# Nanobody variants against a bacterial flavin reductase family protein

Target sequence: MQASRYLKQADSLMERIKTGAFLTAKAASAVNTMTIGWATIGYIWQKPVFMVAVRDSRHTFALLEKTDNFTVSIPAGDEYNKAIAYCGTKSGRDFDKFKQCNLQQKKAKCVESPIIDIPGVHYECKIIYKSAMDNAFLDPALEKLYPNKDYHTLYFGEIVACYEIT

Starting nanobody, numbered sequentially like the target: QVKLEESGGGLVQAGGSLRLSCAASGSTSSINAMGWFRQAPGKEREFVADIFFEGGDTYYADSVKGRFTIYRDNYKNTVYLQMNSLKPEDTAVYYCNAYVLRLSNKYWGQGTQVTVSS

Structure prediction before any mutation:
Amino acid sequence: MQASRYLKQADSLMERIKTGAFLTAKAASAVNTMTIGWATIGYIWQKPVFMVAVRDSRHTFALLEKTDNFTVSIPAGDEYNKAIAYCGTKSGRDFDKFKQCNLQQKKAKCVESPIIDIPGVHYECKIIYKSAMDNAFLDPALEKLYPNKDYHTLYFGEIVACYEIT
Amino acid sequence: QVKLEESGGGLVQAGGSLRLSCAASGSTSSINAMGWFRQAPGKEREFVADIFFEGGDTYYADSVKGRFTIYRDNYKNTVYLQMNSLKPEDTAVYYCNAYVLRLSNKYWGQGTQVTVSS
């Protein structure tokens, strides 16, 4: 269990996530992954927290509303750029992203949602708080990031495992 | 930050052809993929085709494979959808989209109507 070391690589990982990472969730028998590029890592409620932002238009949003956990898989290198682009553009509603991208699921250590079996850093998270964005509180200068009015819901995940696969 | 302008829609008889165009402007250097969705009256919006800028990979819905071709103008941020052997069931509003990972966003055009008469 390495959750207490959640900040060890945080500076490089937060830069790396800008080029894309996989957010994966399981609800009942359904598993989906999507690409994220916006997240924070920090400390709140006396817990290490990984916060992810998910637009309410994404298929994974529906799964996250039905489960209490998720994983984040941050690739070590650029070998997964095509999968990152594919999982950012395609809906798991309409496509089997795992098959199309040749991505393998791996059982997580602490949560029901699997990780993506790739070299990189993996966070396993238990959802402890969520907040749908209210655009009344959004800086008007940022409204251009929401041309379709599909605002994010912010999911705050307690980090219950953090580890690297080589 | 990305604006999409579709053109090329219209009325065509079954068996005919149309070419749709989608021109991207604004912060276009970060576009990862562009493509087309369509929505017929009373139906959900459905995927038609897209092209990924890295590597040039293309994907098609089964209902349009062999009839539609998506391609990109390498000198412009414009993608085209060549639609051949059109059928009445291809009648829909066609929406261009663009995906930009760095902005965590999909951008949509206003849509262009395609009507295929029998």
């Amino acid at each position: 269990m390495q959750a207490s070391r959640y900040l060890k690589q945080a500076d490089s990982l937060m830069e790396r996530i800008k080029t894309g990472a996989f957010l994966t969730a399981k609800a009942a028998s359904a598993v989906n992954t999507m690409t994220i590029g916006w997240a924070t890592i920090g400390y709140i409620w006396q817990k290490p927290v990984f916060m992810v932002a998910v637009r309410d238009s994404r298929h994974t949003f529906a799964l996250l509303e039905k489960t209490d956990n998720f994983t984040v898989s941050i690739p070590a290198g650029d070998e997964y750029n095509k999968a990152i682009a594919y999982c950012g553009t395609k809906s798991g509603r309409d496509f089997d992203k795992f098959k199309q991208c040749n991505l393998q699921q791996k059982k997580a250590k602490c949560v029901e949602s699997p990780i993506i079996d790739i070299p990189g850093v993996h966070y396993e998270c238990k959802i402890i708080y969520k907040s749908a964005m209210d655009n009344a509180f959004l800086d008007p200068a940022l409204e251009k990031l929401y041309p379709n009015k599909d605002y994010h819901t912010l999911y705050f995940g307690e980090i219950v495992a953090c580890y690297e696969i080589t | 930050q990305v604006k999409l302008e579709e053109s090329g829609g219209g009325l065509v008889q079954a068996g005919g052809s149309l070419r749709l165009s989608c021109a991207a402007s604004g912060s276009t250097s970060s576009i990862n993929a562009m493509g087309w969705f369509r929505q017929a009256p009373g139906k959900e919006r459905e995927f038609v085709a897209d092209i990924f800028f890295e590597g040039g990979d293309t994907y098609y819905a089964d209902s349009v494979k062999g009839r539609f071709t998506i391609y990109r103008d390498n000198y412009k941020n414009t993608v085209y959808l060549q639609m051949n052997s059109l059928k009445p069931e291809d009648t829909a509003v066609y929406y261009c989209n663009a995906y930009v990972l760095r902005l965590s966003n999909k951008y949509w055009g206003q849509g262009t109507q395609v009507t295929v008469s029998s």

All structures and binding effects described here are computed, and none is measured.

## 1. D57L

Asp57 in the binder's CDR2 forms a salt bridge with target Lys82. Applied to the starting design, our first reference, D57L is predicted to disfavor binding. Leucine has no reliable pose and cannot pair with lysine, which probably explains the loss.

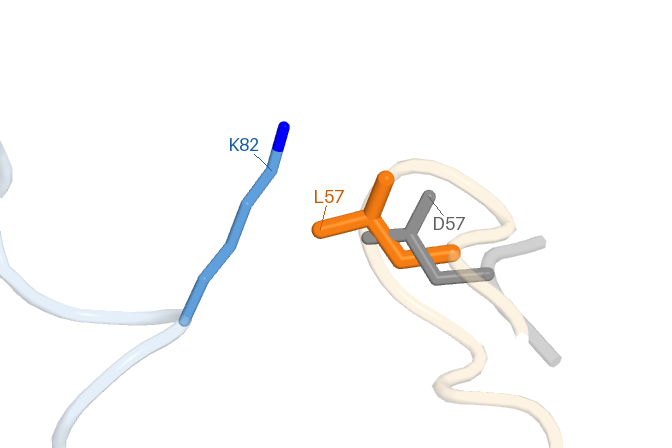
D57L beside target Lys82, with the old side chain gray, the new one orange and target residues blue. Here and below, any dashes link polar atoms that lie close in one sampled model; the text counts only contacts that most of the models share.

## 2. L101R and R102G

In CDR3, Leu101 packs against target Thr19 and Gly20, while Arg102 grazes Lys18 and Trp38. The predicted verdict on L101R with R102G is a greatly impaired binder. Neither replacement is placed with confidence. Charge at a packing position or a floppier loop could be responsible.

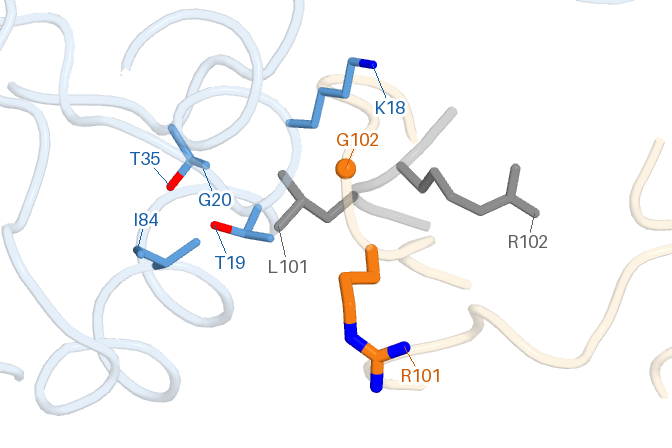
L101R and R102G laid onto the reference pose, near target Lys18, Thr19 and Gly20.

## 3. N105L

Asn105 in CDR3 lies against target Arg55 and Pro147. Compared with the reference, N105L is predicted to enhance affinity. Leucine keeps both partners and probably suits the proline ring and arginine's aliphatic stem better than an amide does. Although a few neighboring contacts lapse, this variant becomes the reference.

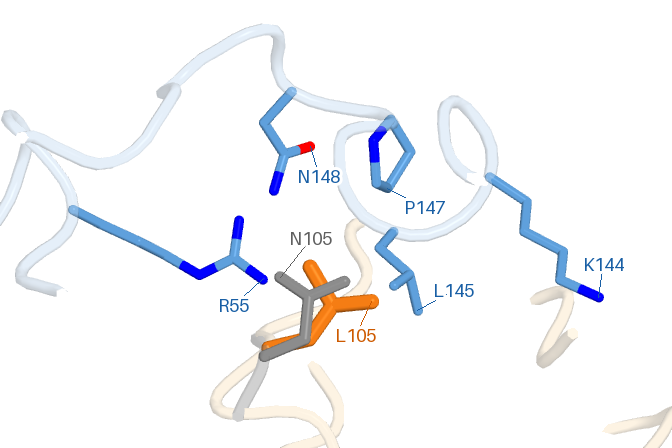
N105L with target Arg55, Leu145 and Pro147.

## 4. Y59Q and S104Y

Tyr59 in CDR2 rests on target Tyr86 and Lys90, and the Ser104 backbone in CDR3 hydrogen-bonds to target Arg55. Together, Y59Q and S104Y strongly disfavor binding in the prediction. Both new residues have uncertain positions. Lost aromatic packing at 59 and added bulk at 104 are each plausible causes.

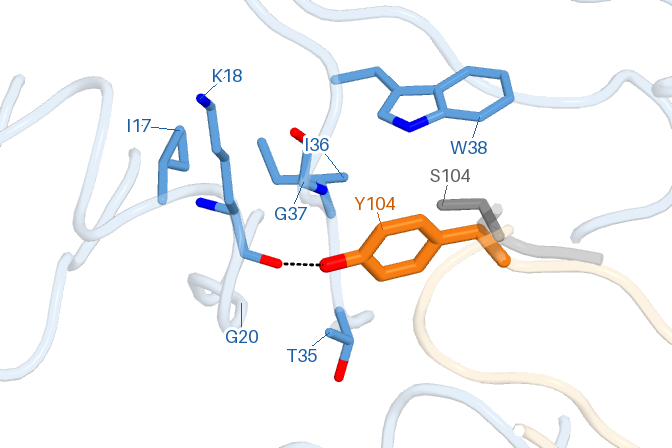
S104Y near target Thr35, Ile36, Gly37 and Trp38.

## 5. F52V

Phe52 in CDR2 covers target Ala85, Tyr86, Thr89 and Lys90. The F52V variant is predicted to be a much poorer binder. Valine finds no dependable pose and is probably too short to span this largely helical patch.

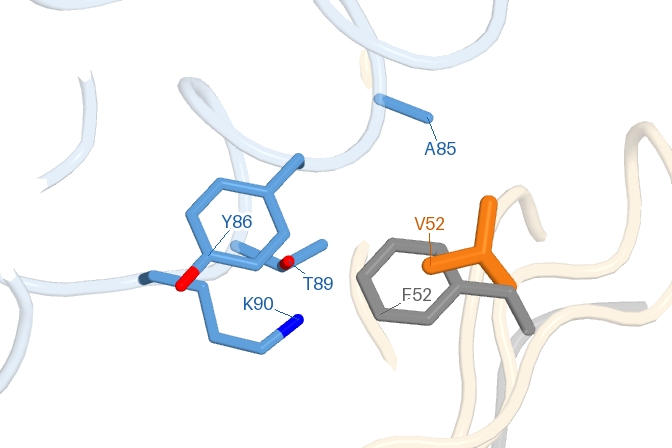
F52V with target Ala85, Tyr86, Thr89 and Lys90.

## 6. S104D

Ser104 holds target Arg55 through its backbone alone. Relative to the reference, S104D is expected to raise affinity. Aspartate keeps that bond and adds salt bridges to target Arg55 and Arg58, plus a hydrogen bond to His152. Charge complementarity is the likely benefit, and the mutation joins N105L in the reference.

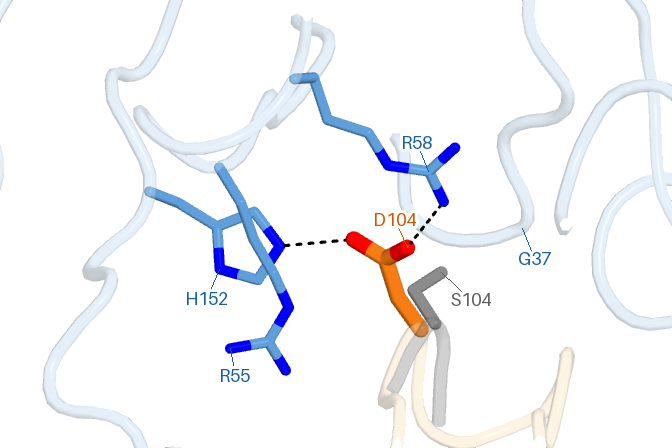
S104D with target Arg55, Arg58 and His152.

## 7. K106N

Lys106 in CDR3 packs on target Thr89 and hydrogen-bonds to its backbone, while its own backbone binds target Asn148. K106N is computed to disfavor binding. Only the Asn148 bond survives, suggesting that asparagine is too short to reach Thr89.

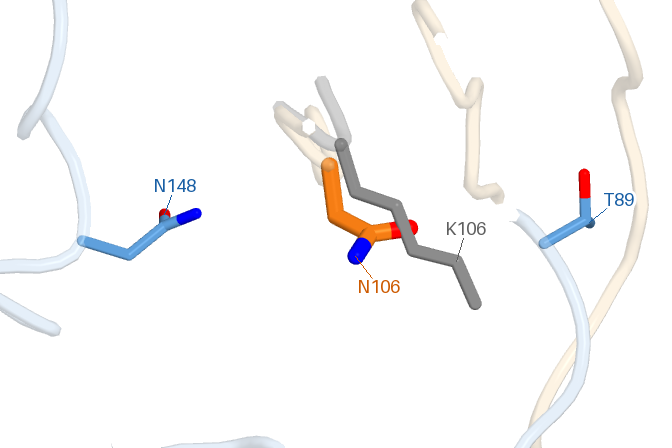
K106N with target Thr89 and Asn148.

## 8. G55R and R102K

The binder's Gly55, in CDR2, brushes target Lys82, and its Arg102 makes a backbone hydrogen bond to target Trp38. The prediction for G55R with R102K is an impaired binder. The new arginine only skims target Asp78 and Lys82, and lysine retains the Trp38 bond. These contacts do not explain the decline.

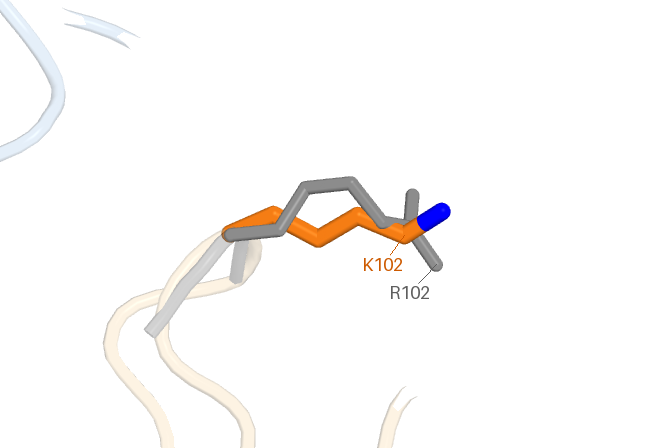
R102K, with no target residue close enough to be drawn.

## 9. D50E and L101I

Asp50 in CDR2 forms a salt bridge with target Lys90, and Leu101 contacts target Thr19, Gly20, Thr35 and Ile84. Combined, D50E and L101I are predicted to reduce affinity. Glutamate keeps the bridge and also engages Thr89, while isoleucine loses Thr35. The binder's Phe52 leaves Thr89 and Lys90, and its Tyr59 leaves Lys90. Disturbed aromatic packing may be the cost, though either mutation could contribute.

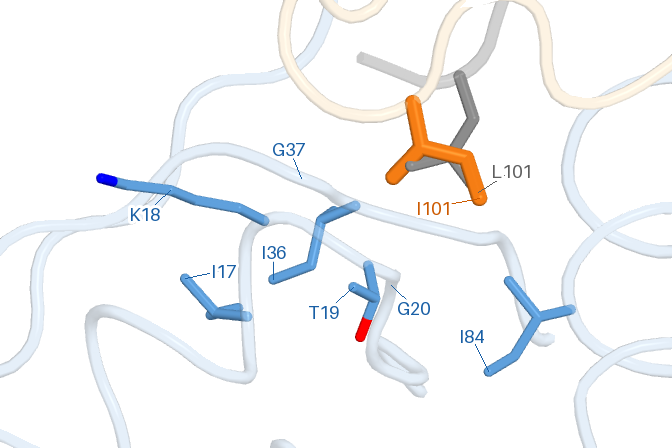
L101I with target Thr19, Gly20 and Ile84.

## 10. Y99W and L101M

Tyr99 in CDR3 sits against target Gly88 and Thr89, and Leu101 has the same four partners as before. Y99W with L101M is roughly binding-neutral in the model. Tryptophan preserves the tyrosine's packing, while methionine only grazes target Thr19, Thr35 and Ile84. Both sites may be tolerant, or the effects may cancel. The reference is unchanged.

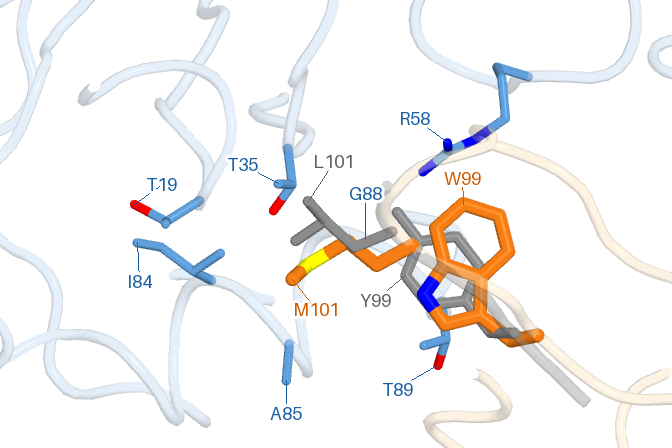
Y99W and L101M with target Thr19, Thr35, Ile84, Gly88 and Thr89.

## 11. D50H

Asp50 pairs with the charge of target Lys90. The predicted verdict on D50H is a severely impaired binder. Histidine rests on target Thr89 with no salt bridge, and the binder's Phe52 and Tyr59 both lose Lys90. The aspartate may hold that lysine where the two rings can pack against it.

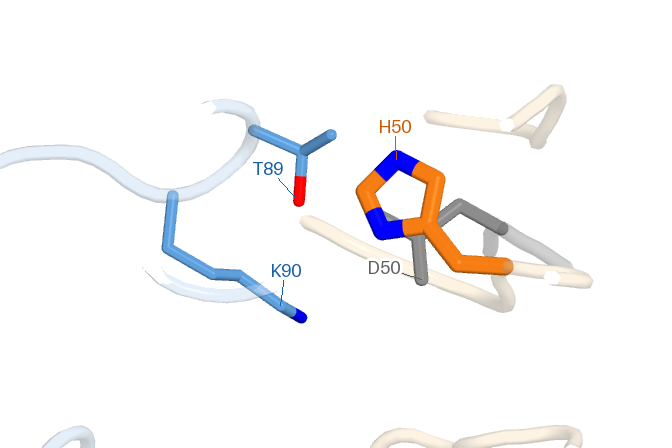
D50H with target Thr89 and Lys90.

## 12. A33R

Ala33 in CDR1 makes only glancing contact with target Thr89. Against the reference, A33R is predicted to reduce affinity sharply. Arginine cannot be placed reliably, perhaps because there is little room for a long, charged side chain here.

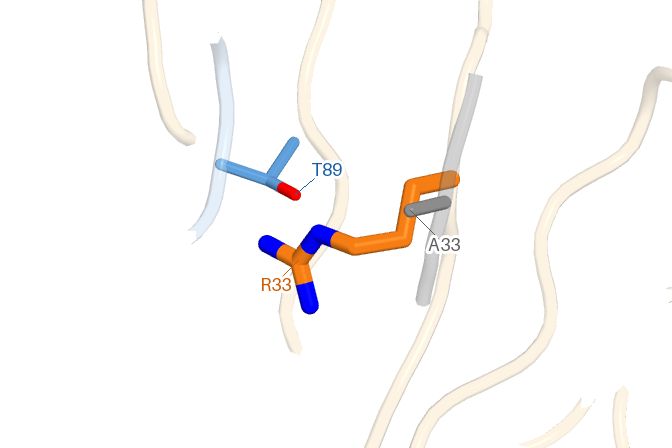
A33R beside target Thr89.

## 13. F53A and K106R

Phe53 in CDR2 has no consistent target contact, while Lys106 engages target Thr89 and Asn148. Applied together, F53A and K106R are predicted to favor binding. Ala53 likewise has no steady partner, and Arg106 keeps both hydrogen bonds but not the Thr89 packing. Elsewhere, the binder's Tyr99 gains a bond to the target Gly88 backbone, its Leu101 trades Thr19 for Ala85, and its Asp104 loses His152. The contacts give no clear cause, and neither mutation can be credited alone. Both enter the reference.

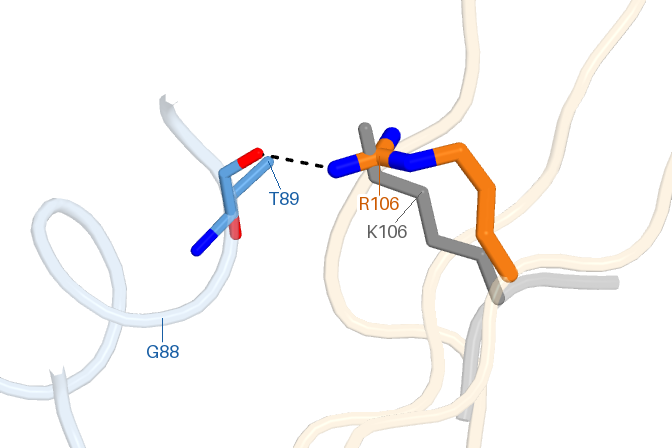
K106R with target Gly88 and Thr89.

## 14. D104Y and Y107I

Asp104 now has a salt bridge to target Arg58 and a backbone bond to Arg55, while Tyr107 in CDR3 grazes target Pro147. The variant with D104Y and Y107I is modelled as an impaired binder. Tyr104 keeps the backbone bond, lies along target Thr35 through Trp38 and hydrogen-bonds to the Gly37 backbone. Ile107 has no steady contact. The new packing may not repay the lost salt bridge, although Y107I could share the blame.

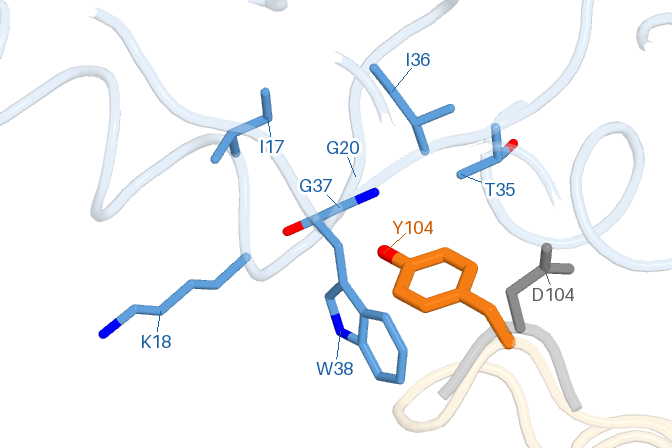
D104Y with target Thr35, Ile36, Gly37 and Trp38.

## 15. L105Y

Leu105 nestles against target Arg55, Leu145 and Pro147. Compared with the reference, L105Y is expected to lower affinity greatly. Tyrosine keeps Pro147 but abandons Arg55 and Leu145, instead packing on and hydrogen-bonding to Asn148. The binder's Arg106 loses its own bond to Asn148. The ring is probably too large for the site leucine fills.

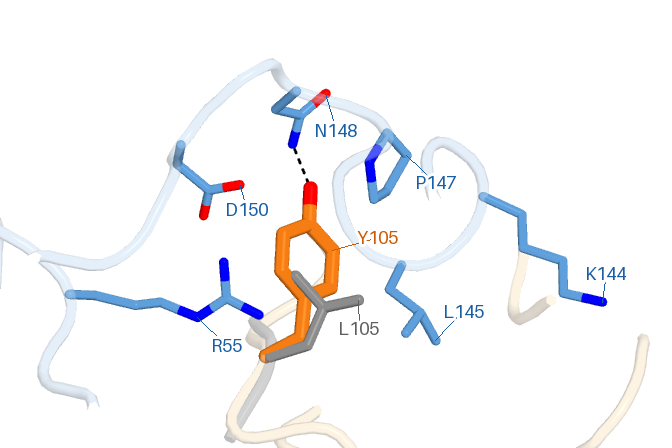
L105Y with target Arg55, Leu145, Pro147 and Asn148.

## 16. D50E

Asp50 still bridges to target Lys90. Applied alone to the reference, D50E is predicted to disfavor binding strongly. Glutamate retains the bridge and hydrogen-bonds to target Thr89, but the binder's Phe52 loses Lys90 and its Leu101 loses Ala85. Phe52 loses that lysine in every variant at position 50, suggesting that length matters here as well as charge.

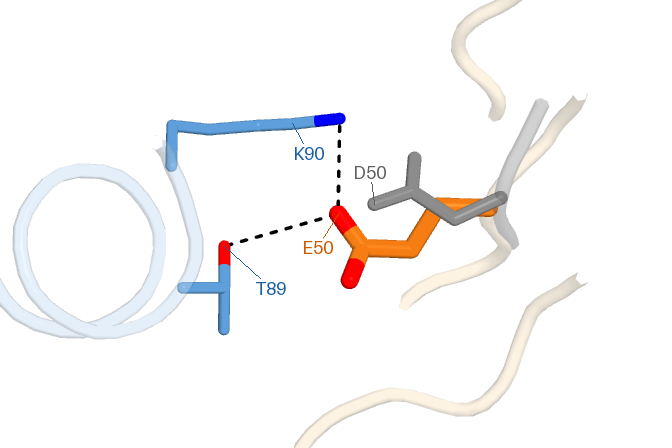
D50E with target Thr89 and Lys90.

## What the predictions favor

The best design is variant 13, carrying F53A, S104D, N105L and K106R. Its predicted binding is far better than that of the starting nanobody, and its modelled interface is moderately confident.

Final sequence: QVKLEESGGGLVQAGGSLRLSCAASGSTSSINAMGWFRQAPGKEREFVADIFAEGGDTYYADSVKGRFTIYRDNYKNTVYLQMNSLKPEDTAVYYCNAYVLRLDLRYWGQGTQVTVSS

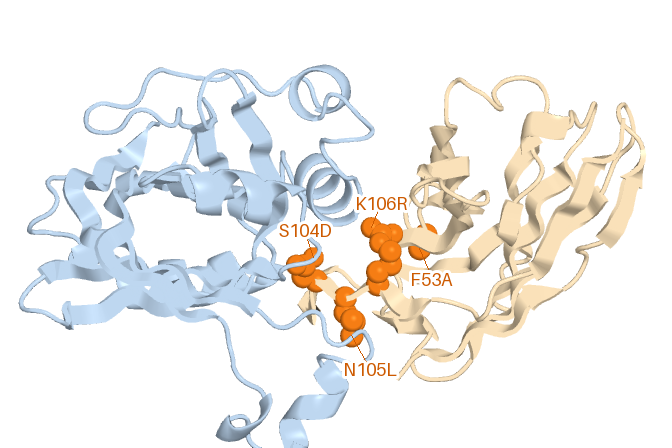
The final complex, with the target pale blue, the binder pale orange and side chains that differ from the start as orange spheres.

In CDR2, the predictions favor aspartates at 50 and 57, facing target Lys90 and Lys82, and a large aromatic at 52 across the target's Ala85 to Lys90 patch. The binder's Tyr59 packs alongside, though it is never changed alone.

In CDR3, they favor aspartate at 104 near target Arg55 and Arg58, leucine at 105 against Arg55, Leu145 and Pro147, and a long basic residue at 106 that reaches the Thr89 backbone. An aromatic at 99 and a hydrophobic residue at 101 appear to allow some latitude.

The changes to avoid, according to these predictions, are removing the acidic charges, lengthening Asp50, shrinking the side chains at 52 or 106, and introducing bulky ones at 33 or 105.